# Side chains at the interface of a minibinder and a PRC-barrel protein

Target, an archaeal PRC-barrel domain-containing protein: MSDNPRASEIIEKTVVSEEHGKKYGTIDDISFVSDTGELMNLLITDTTQHLDENKLQEDRRGRSIIPFSAVRSVGDFVIVTEDDIM

Starting design, a 76-residue minibinder: SLEEKEKRVVSAYYQYWYNYLKGNLSEEQAKEVALKGGRLNLEYYKENGIKYDAMPTFRLAAQIEDEVEELVKEAQ

The site combined the target's N-terminal region, a strand running from Asp28 through Phe32, and the loop after that strand. Helix 1 of the binder set Tyr13 and Tyr16 against target Phe32, Gln15 and Asn19 against the target's loop, and Tyr20 against target Asn4 and Arg6. Binder residues 56 to 59, where a loop led into helix 3, followed the strand. Farther along helix 3, Glu65 and Glu69 met target Arg6.

All structures and outcomes here were computed with a predictive model, and none was measured in an experiment. Each trial applied one or two replacements to the best design so far and was judged against it.

## The edge of the interface and the acidic strand

Trial 1 changed Asn24 to Tyr in a binder loop, where the asparagine had no lasting contact with the target. Predicted binding was essentially unchanged. The tyrosine found no steady partner either, which probably explains the indifference, and the starting design was retained.

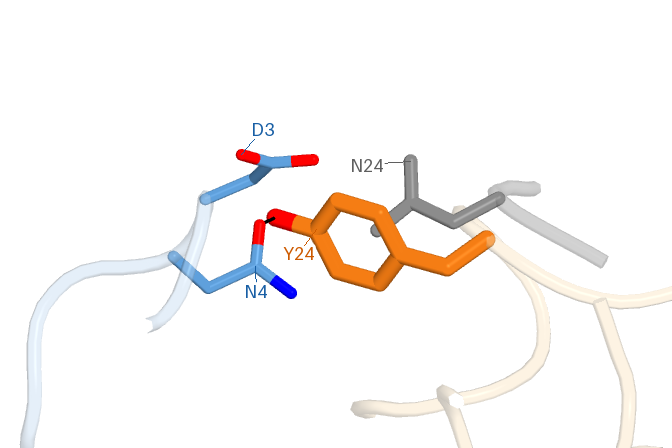
Asn24 to Tyr near target Asp3 and Asn4, with the old side chain in gray, the new one in orange and target residues in blue. Only one of the repeated predictions is pictured each time, with dashes for its possible hydrogen bonds; some don't hold up in repeat predictions, and the text doesn't count them.

Trial 2 combined Arg59 to Asp and Glu65 to Val, both in helix 3. Arg59 had formed a salt bridge with target Asp28, hydrogen-bonded to its backbone and rested against Ile11 and Asp29, while Glu65 had paired with target Arg6. The variant was a poorer predicted binder. The model could not place it reliably, so its contacts were unknown. Both replacements removed a complementary charge, and either might have been responsible.

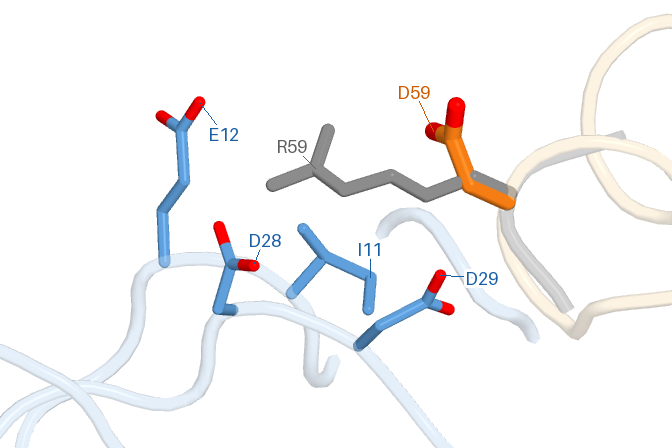
Arg59 to Asp, overlaid on the earlier design's pose, with target Ile11, Glu12, Asp28 and Asp29.

Trial 3 made Arg59 to Asp alone, again removing the partner of target Asp28. This design was predicted to bind about as well as the start and was not kept. Asp59 sat near the like charges of target Asp28 and Asp29, but the binder shifted, gaining a salt bridge from its Asp53 to target Arg60 and a backbone hydrogen bond from its Pro56 to target Phe32. These may have offset the repulsion. The comparison pointed to Glu65 to Val as the harmful part of trial 2, at least alongside Asp59.

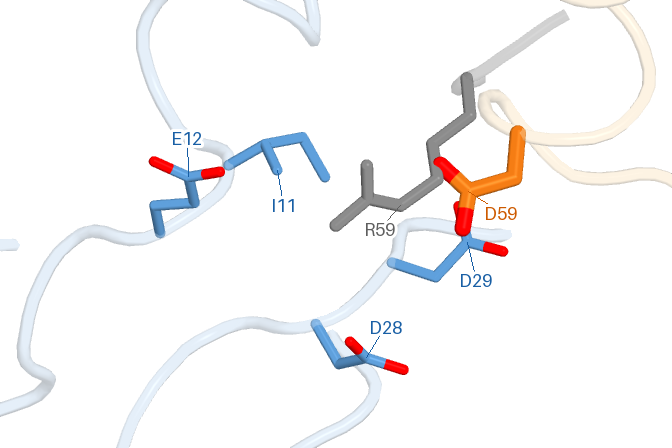
Arg59 to Asp beside target Ile11, Glu12, Asp28 and Asp29.

## The target's loop and the hydrophobic patch

In trial 4, the replacement was Gln15 to Asn in helix 1, where the glutamine had leaned on target Thr36. Predicted binding was greatly improved, and this became the best design so far. Asn15 still touched Thr36 and added hydrogen bonds to the backbone of target Ser34 and Asp35. Shorter by one methylene, it apparently held its amide at a better distance from the loop. Elsewhere, binder Arg59 gained a salt bridge with target Glu12, while binder Asn19 lost its hydrogen bonds to the loop.

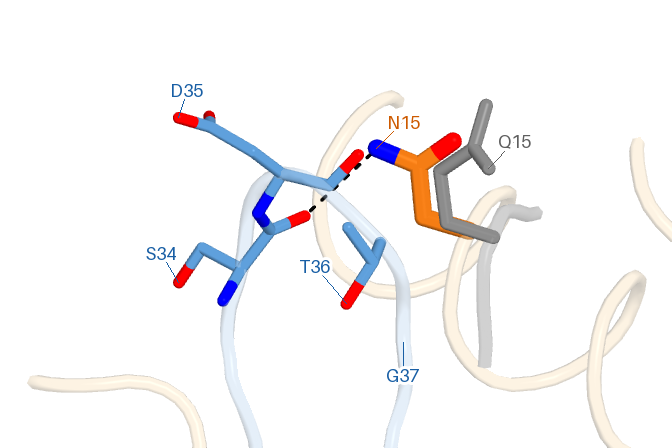
Gln15 to Asn beside target Ser34, Asp35, Thr36 and Gly37.

Trial 5 paired Phe58 to Arg with Glu65 to His in helix 3. Phe58 had occupied a hydrophobic patch formed by target Ala7, Ile11, Ile30 and Leu39, and Glu65 had engaged target Arg6 and the backbone of Ala7. By the model, the variant was far less likely to bind, and no dependable arrangement of the complex emerged. A charge on a nonpolar surface and a lost salt bridge were both plausible costs, but the trial could not separate them.

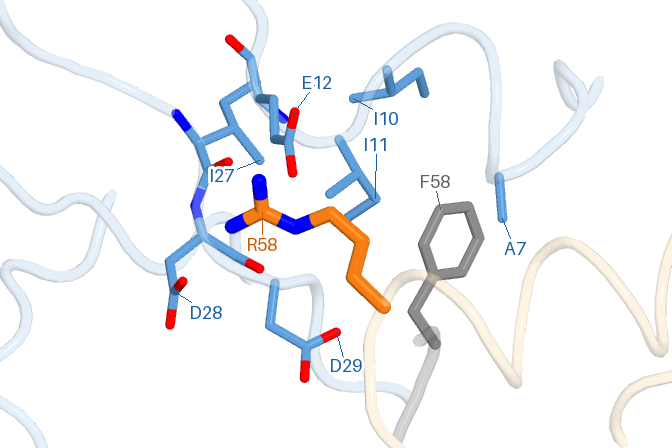
Phe58 to Arg, overlaid on the earlier design's pose, with target residues including Ala7, Ile10, Ile11 and Asp29.

Trial 6 changed Lys22 to Tyr in helix 1 and Arg59 to His in helix 3. Lys22 had no regular target partner, whereas Arg59 formed salt bridges with target Glu12 and Asp28. Predicted binding was sharply reduced. The binder's placement was too uncertain to read contacts from. A short, mostly neutral histidine would probably not sustain those bridges, but aspartate had been tolerated here in the starting design, so charge alone was an incomplete explanation, and Tyr22 may have contributed.

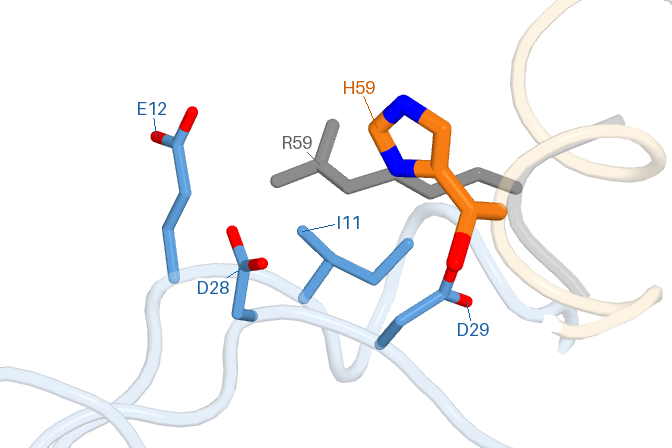
Arg59 to His with target Ile11, Glu12, Asp28 and Asp29.

Trial 7 brought two replacements to helix 3, Phe58 to Leu and Glu69 to Trp. The phenylalanine had covered the hydrophobic patch, and the glutamate had only grazed target Arg6. The result was a better predicted binder, and both were carried forward. Leu58 nestled against target Ala7 and Ile30 and kept the backbone hydrogen bond to Ile30, while Trp69 made no persistent contact. Binder Pro56 gained a backbone hydrogen bond with target Phe32, although binder Glu65 lost its salt bridge. The smaller leucine may have let the backbones settle together, but this trial alone could not assign the credit.

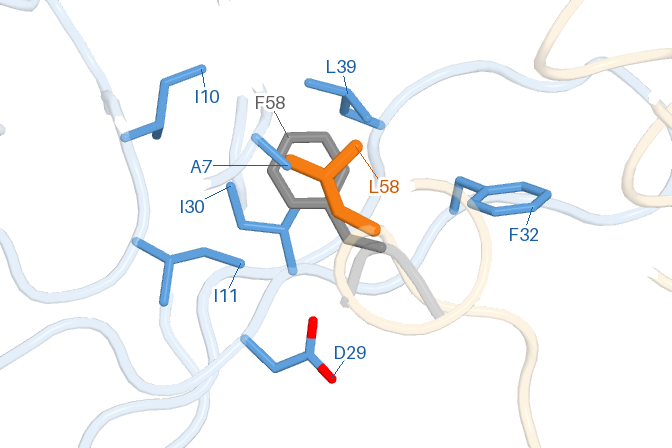
Phe58 to Leu among target Ala7, Ile11, Ile30, Phe32 and Leu39.

Trial 8 changed Pro56 to Ile in the loop before helix 3. The proline had lain against target Phe32, their backbones joined by a hydrogen bond. The variant was expected to be a much weaker binder. Isoleucine preserved both interactions, so the local contacts did not explain the drop. Proline's ring restricts the backbone and may have held the loop in a useful shape. Binder Ala12 and Asn15 also lost their links to target Ser34.

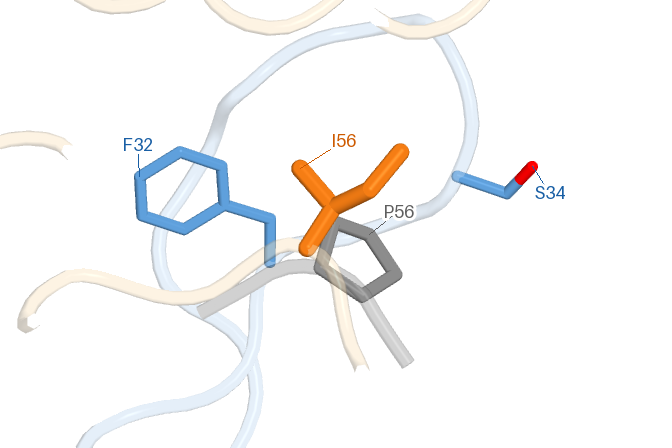
Pro56 to Ile next to target Phe32 and Ser34.

Trial 9 changed Asn15 to Thr, replacing the helix 1 amide that bonded to the backbone of target Ser34 and Asp35. This design was predicted to bind worse. Thr15 touched target Thr36 but made neither bond, much like the original glutamine. The position seemed to need a polar group with asparagine's particular reach.

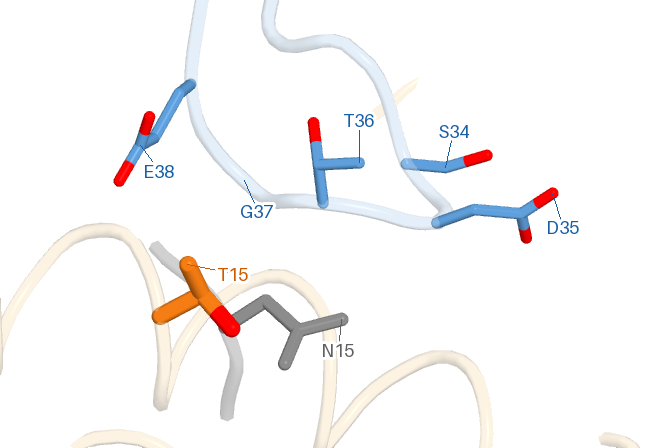
Asn15 to Thr along the target loop from Ser34 to Glu38.

In trial 10, the replacement was Leu58 to Trp, where the leucine had met target Ala7 and Ile30. Predicted binding fell steeply. Tryptophan touched target Ala7, Ser8 and Ile11 and kept the backbone bond to Ile30, but no longer rested against that residue. Its neighbor, binder Arg59, lost contact with target Ile11 and its bridge to Glu12. The indole was probably too bulky to sit where leucine had.

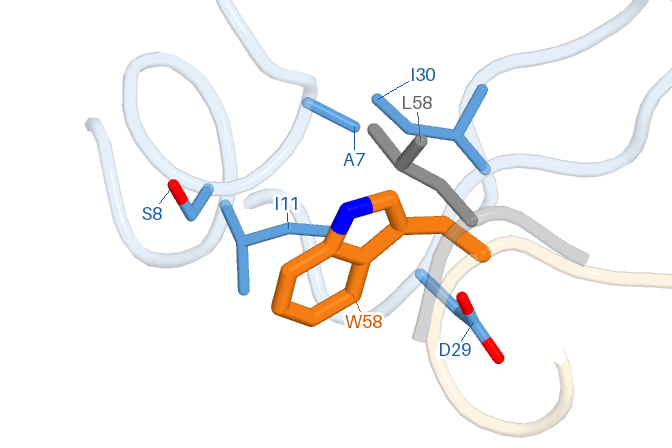
Leu58 to Trp with target Ala7, Ser8, Ile11, Asp29 and Ile30.

## Helix 3 and the loop leading into it

Trial 11 changed Trp69 to Asp, at a helix 3 position where the tryptophan had no stable hold on the target. The variant was predicted to bind better and became the best design so far. Asp69 formed a salt bridge with target Arg6, binder Glu65 regained its own, and binder Tyr16 reached target Leu39. A small acid likely suited the neighborhood of this arginine better than an unengaged aromatic ring.

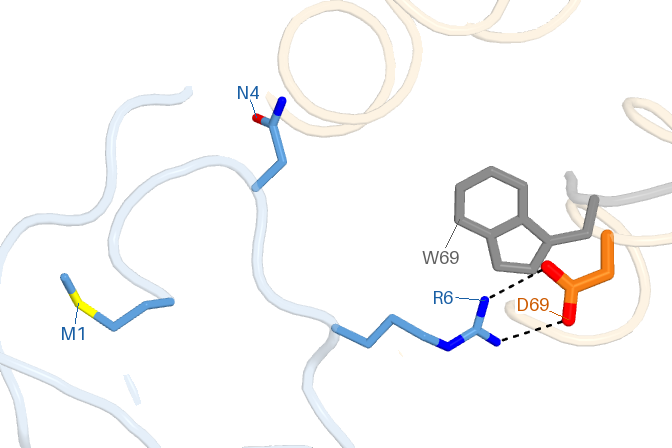
Trp69 to Asp near target Met1, Asn4 and Arg6.

Trial 12 reversed a charge with Lys51 to Asp, in a binder loop where the lysine made no sustained target contact. There was no appreciable change in predicted binding, and the replacement was left behind. Asp51 also stayed clear of the target, probably too distant for its charge to matter. Contacts gained elsewhere, with target Ser2 and Met40, brought no evident benefit.

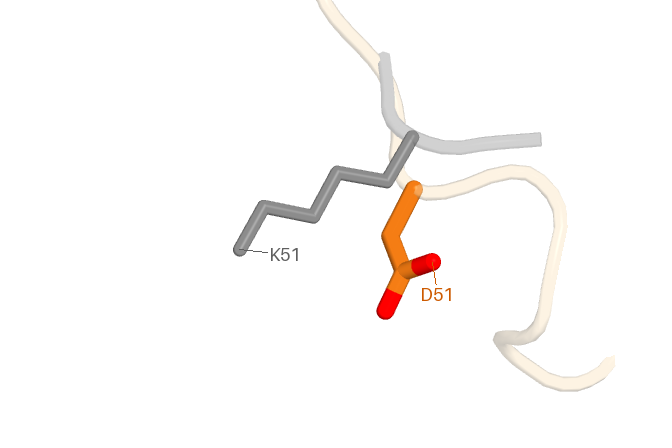
Lys51 to Asp, with no target residue near enough to be drawn.

Trial 13 changed Ala62 to Leu in helix 3, where the alanine had just brushed target Ala7. The model judged this variant less likely to bind. Leucine made only glancing contact with target Ser8, while helix 1 lost interactions with target Asn4, Gly37 and Leu39. The extra bulk may have nudged the binder out of position.

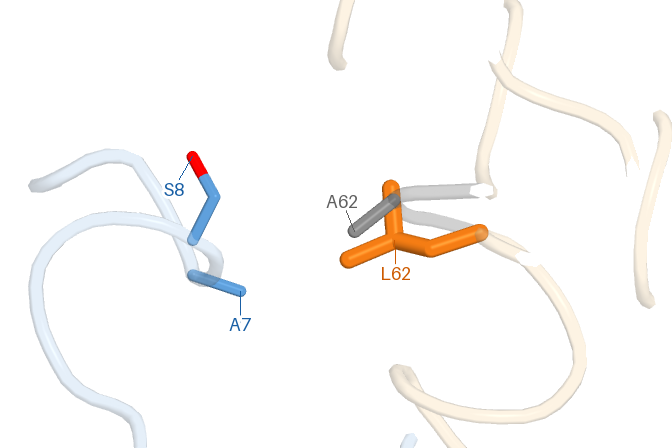
Ala62 to Leu beside target Ala7 and Ser8.

In trial 14, the replacement was Thr57 to Tyr, in the loop just before helix 3. Threonine had touched target Asp29 and hydrogen-bonded to it. Predicted binding was reduced. Tyrosine spread across target Asp29, Ser31 and Leu43 but lost that hydrogen bond, although the backbone of binder Leu58 gained one to Asp29. A hydroxyl close to the main chain apparently served better than a broad ring.

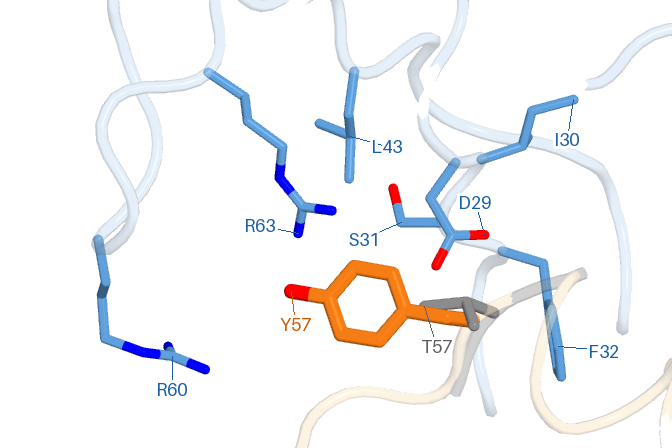
Thr57 to Tyr with target residues including Asp29, Ser31, Phe32 and Leu43.

Trial 15 changed Leu58 to Phe, restoring the starting residue where leucine now contacted target Ala7, Ile30 and Leu39. The variant was a poorer predicted binder. The ring additionally reached target Arg6, Ile10 and Ile11, but binder Pro56 lost its backbone bond to target Phe32, and binder Asn19 lost its bonds to the target's loop. This single replacement supported a role for leucine in trial 7 and suggested that the larger side chain gained contact at the expense of fit elsewhere.

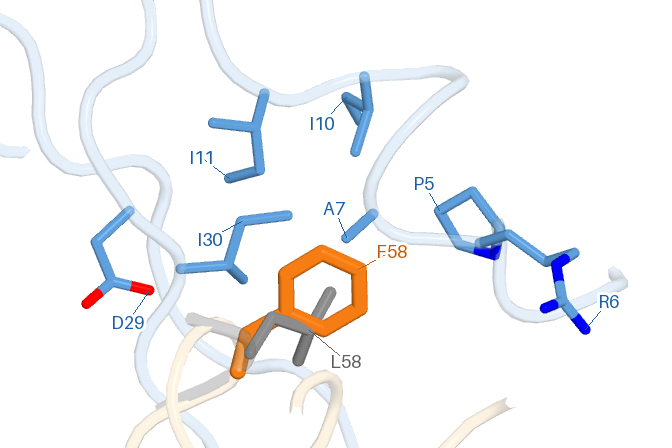
Leu58 to Phe among target Arg6, Ala7, Ile10, Ile11 and Ile30.

## The contact faces of helices 1 and 3

Trial 16 changed Asn19 to Arg in helix 1, where the asparagine had hydrogen-bonded to the backbone of target Thr36 and Gly37. Predicted binding stayed about level, so Asn19 remained. Arginine gave up those bonds and lay along target Gly37 and Glu38, perhaps an even exchange.

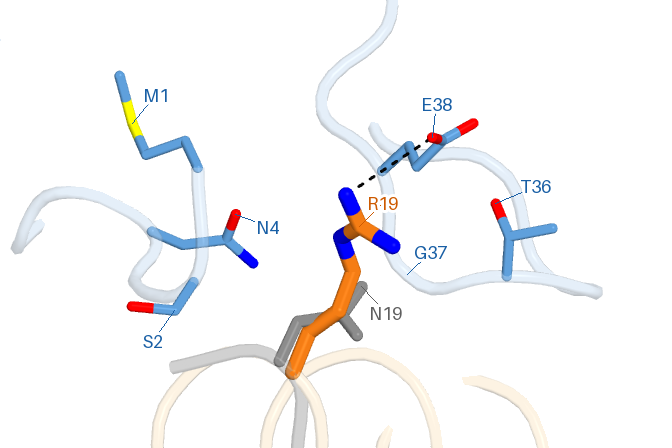
Asn19 to Arg with target residues including Asn4, Thr36, Gly37 and Glu38.

Trial 17 made the replacement Leu58 to Tyr, at the contact with target Ala7, Ile30 and Leu39. This design was predicted to bind far worse. Tyrosine covered the patch and even hydrogen-bonded to the backbone of target Pro5, but binder Tyr16 parted from target Leu39, and binder Asn19 lost its bond to target Gly37. As with phenylalanine and tryptophan, an aromatic ring seemed to disturb the surrounding interface, and partly burying a hydroxyl may have added to the cost.

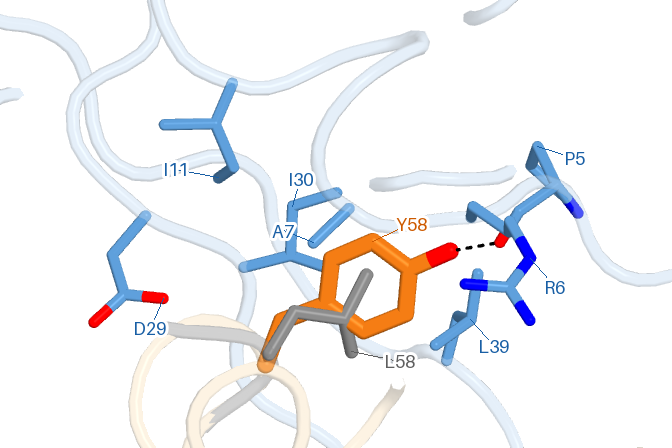
Leu58 to Tyr among target Pro5, Arg6, Ala7, Ile11, Ile30 and Leu39.

Trial 18 changed Ala12 to Lys in helix 1, where the alanine had sat against target Ser34. The variant was expected to be a weaker binder. Lysine still touched Ser34 but found no charged partner, and binder Tyr16 lost contact with target Leu39. A long, charged side chain may have been awkward in a space suited to a methyl group.

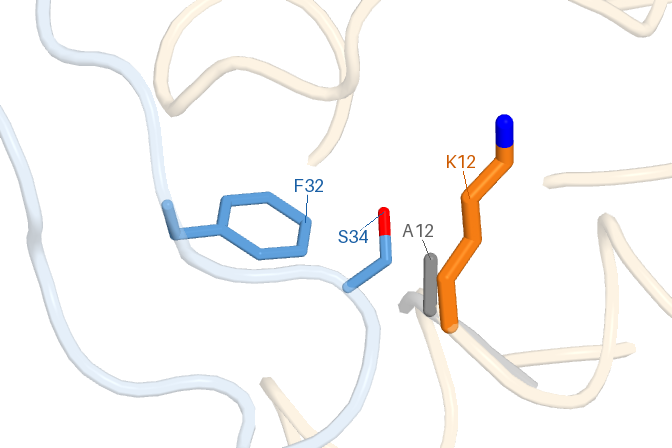
Ala12 to Lys next to target Phe32 and Ser34.

Trial 19 changed Glu65 to Asp, shortening a helix 3 acid that formed a salt bridge with target Arg6. Predicted binding was improved, and the replacement was kept. Asp65 maintained the bridge, while binder Trp17 gained contact with Arg6 and binder Asn19 with target Asn4. Binder Arg59 lost its bridge to target Glu12. The shorter acid may have held the target's N-terminal region in a position that let helix 1 close against it.

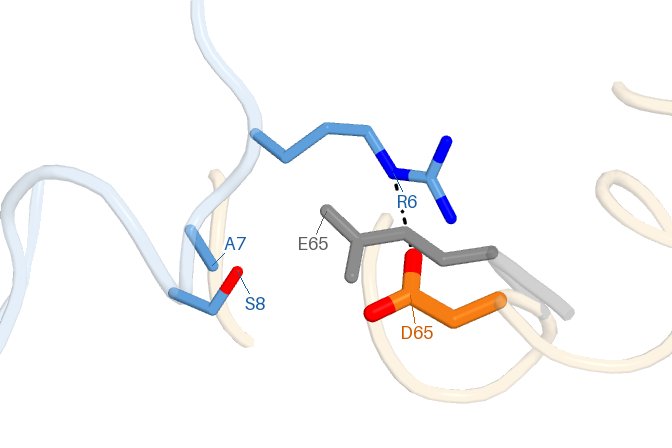
Glu65 to Asp beside target Arg6, Ala7 and Ser8.

## The interface as a whole

The best design overall came from trial 19 and was a far better predicted binder than the start. It carried Gln15 to Asn, Phe58 to Leu, Glu65 to Asp and, by way of tryptophan, Glu69 to Asp.

Final design: SLEEKEKRVVSAYYNYWYNYLKGNLSEEQAKEVALKGGRLNLEYYKENGIKYDAMPTLRLAAQIDDEVDELVKEAQ

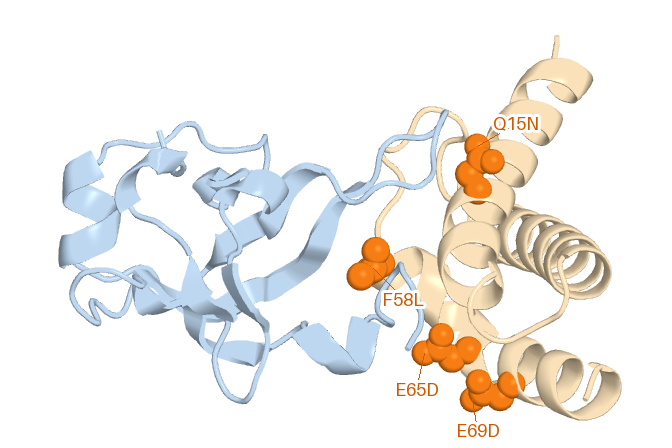
The whole final complex, with the target in pale blue, the binder in pale orange and side chains that differ from the start as orange spheres.

Along the target's strand, the predictions favored a close backbone fit, with binder Pro56 and Leu58 hydrogen-bonded to target Phe32 and Ile30, and a small hydroxyl-bearing Thr57 beside target Asp29. On the hydrophobic patch, leucine at binder position 58 outranked every aromatic residue tried. Binder Arg59 complemented target Asp28, though its charge was not essential in the starting design.

At the target's loop, the predictions favored the short amide of binder Asn15 and a small Ala12, while position 19 accepted asparagine or arginine. Around target Arg6, they favored aspartates at binder positions 65 and 69. The binder's Tyr13, Tyr16, Trp17 and Tyr20 supplied aromatic contacts with target Phe32, Asn4 and Arg6, but were never varied.

By the model, the things to avoid were added bulk at binder positions 12, 57, 58 and 62, loss of Pro56 or Asn15, and probably loss of the acid at 65. Replacements at the outlying loop positions 24 and 51 made little difference. Predicted binding to this target was generally best with compact side chains that reached their partners and left the neighboring contacts in place.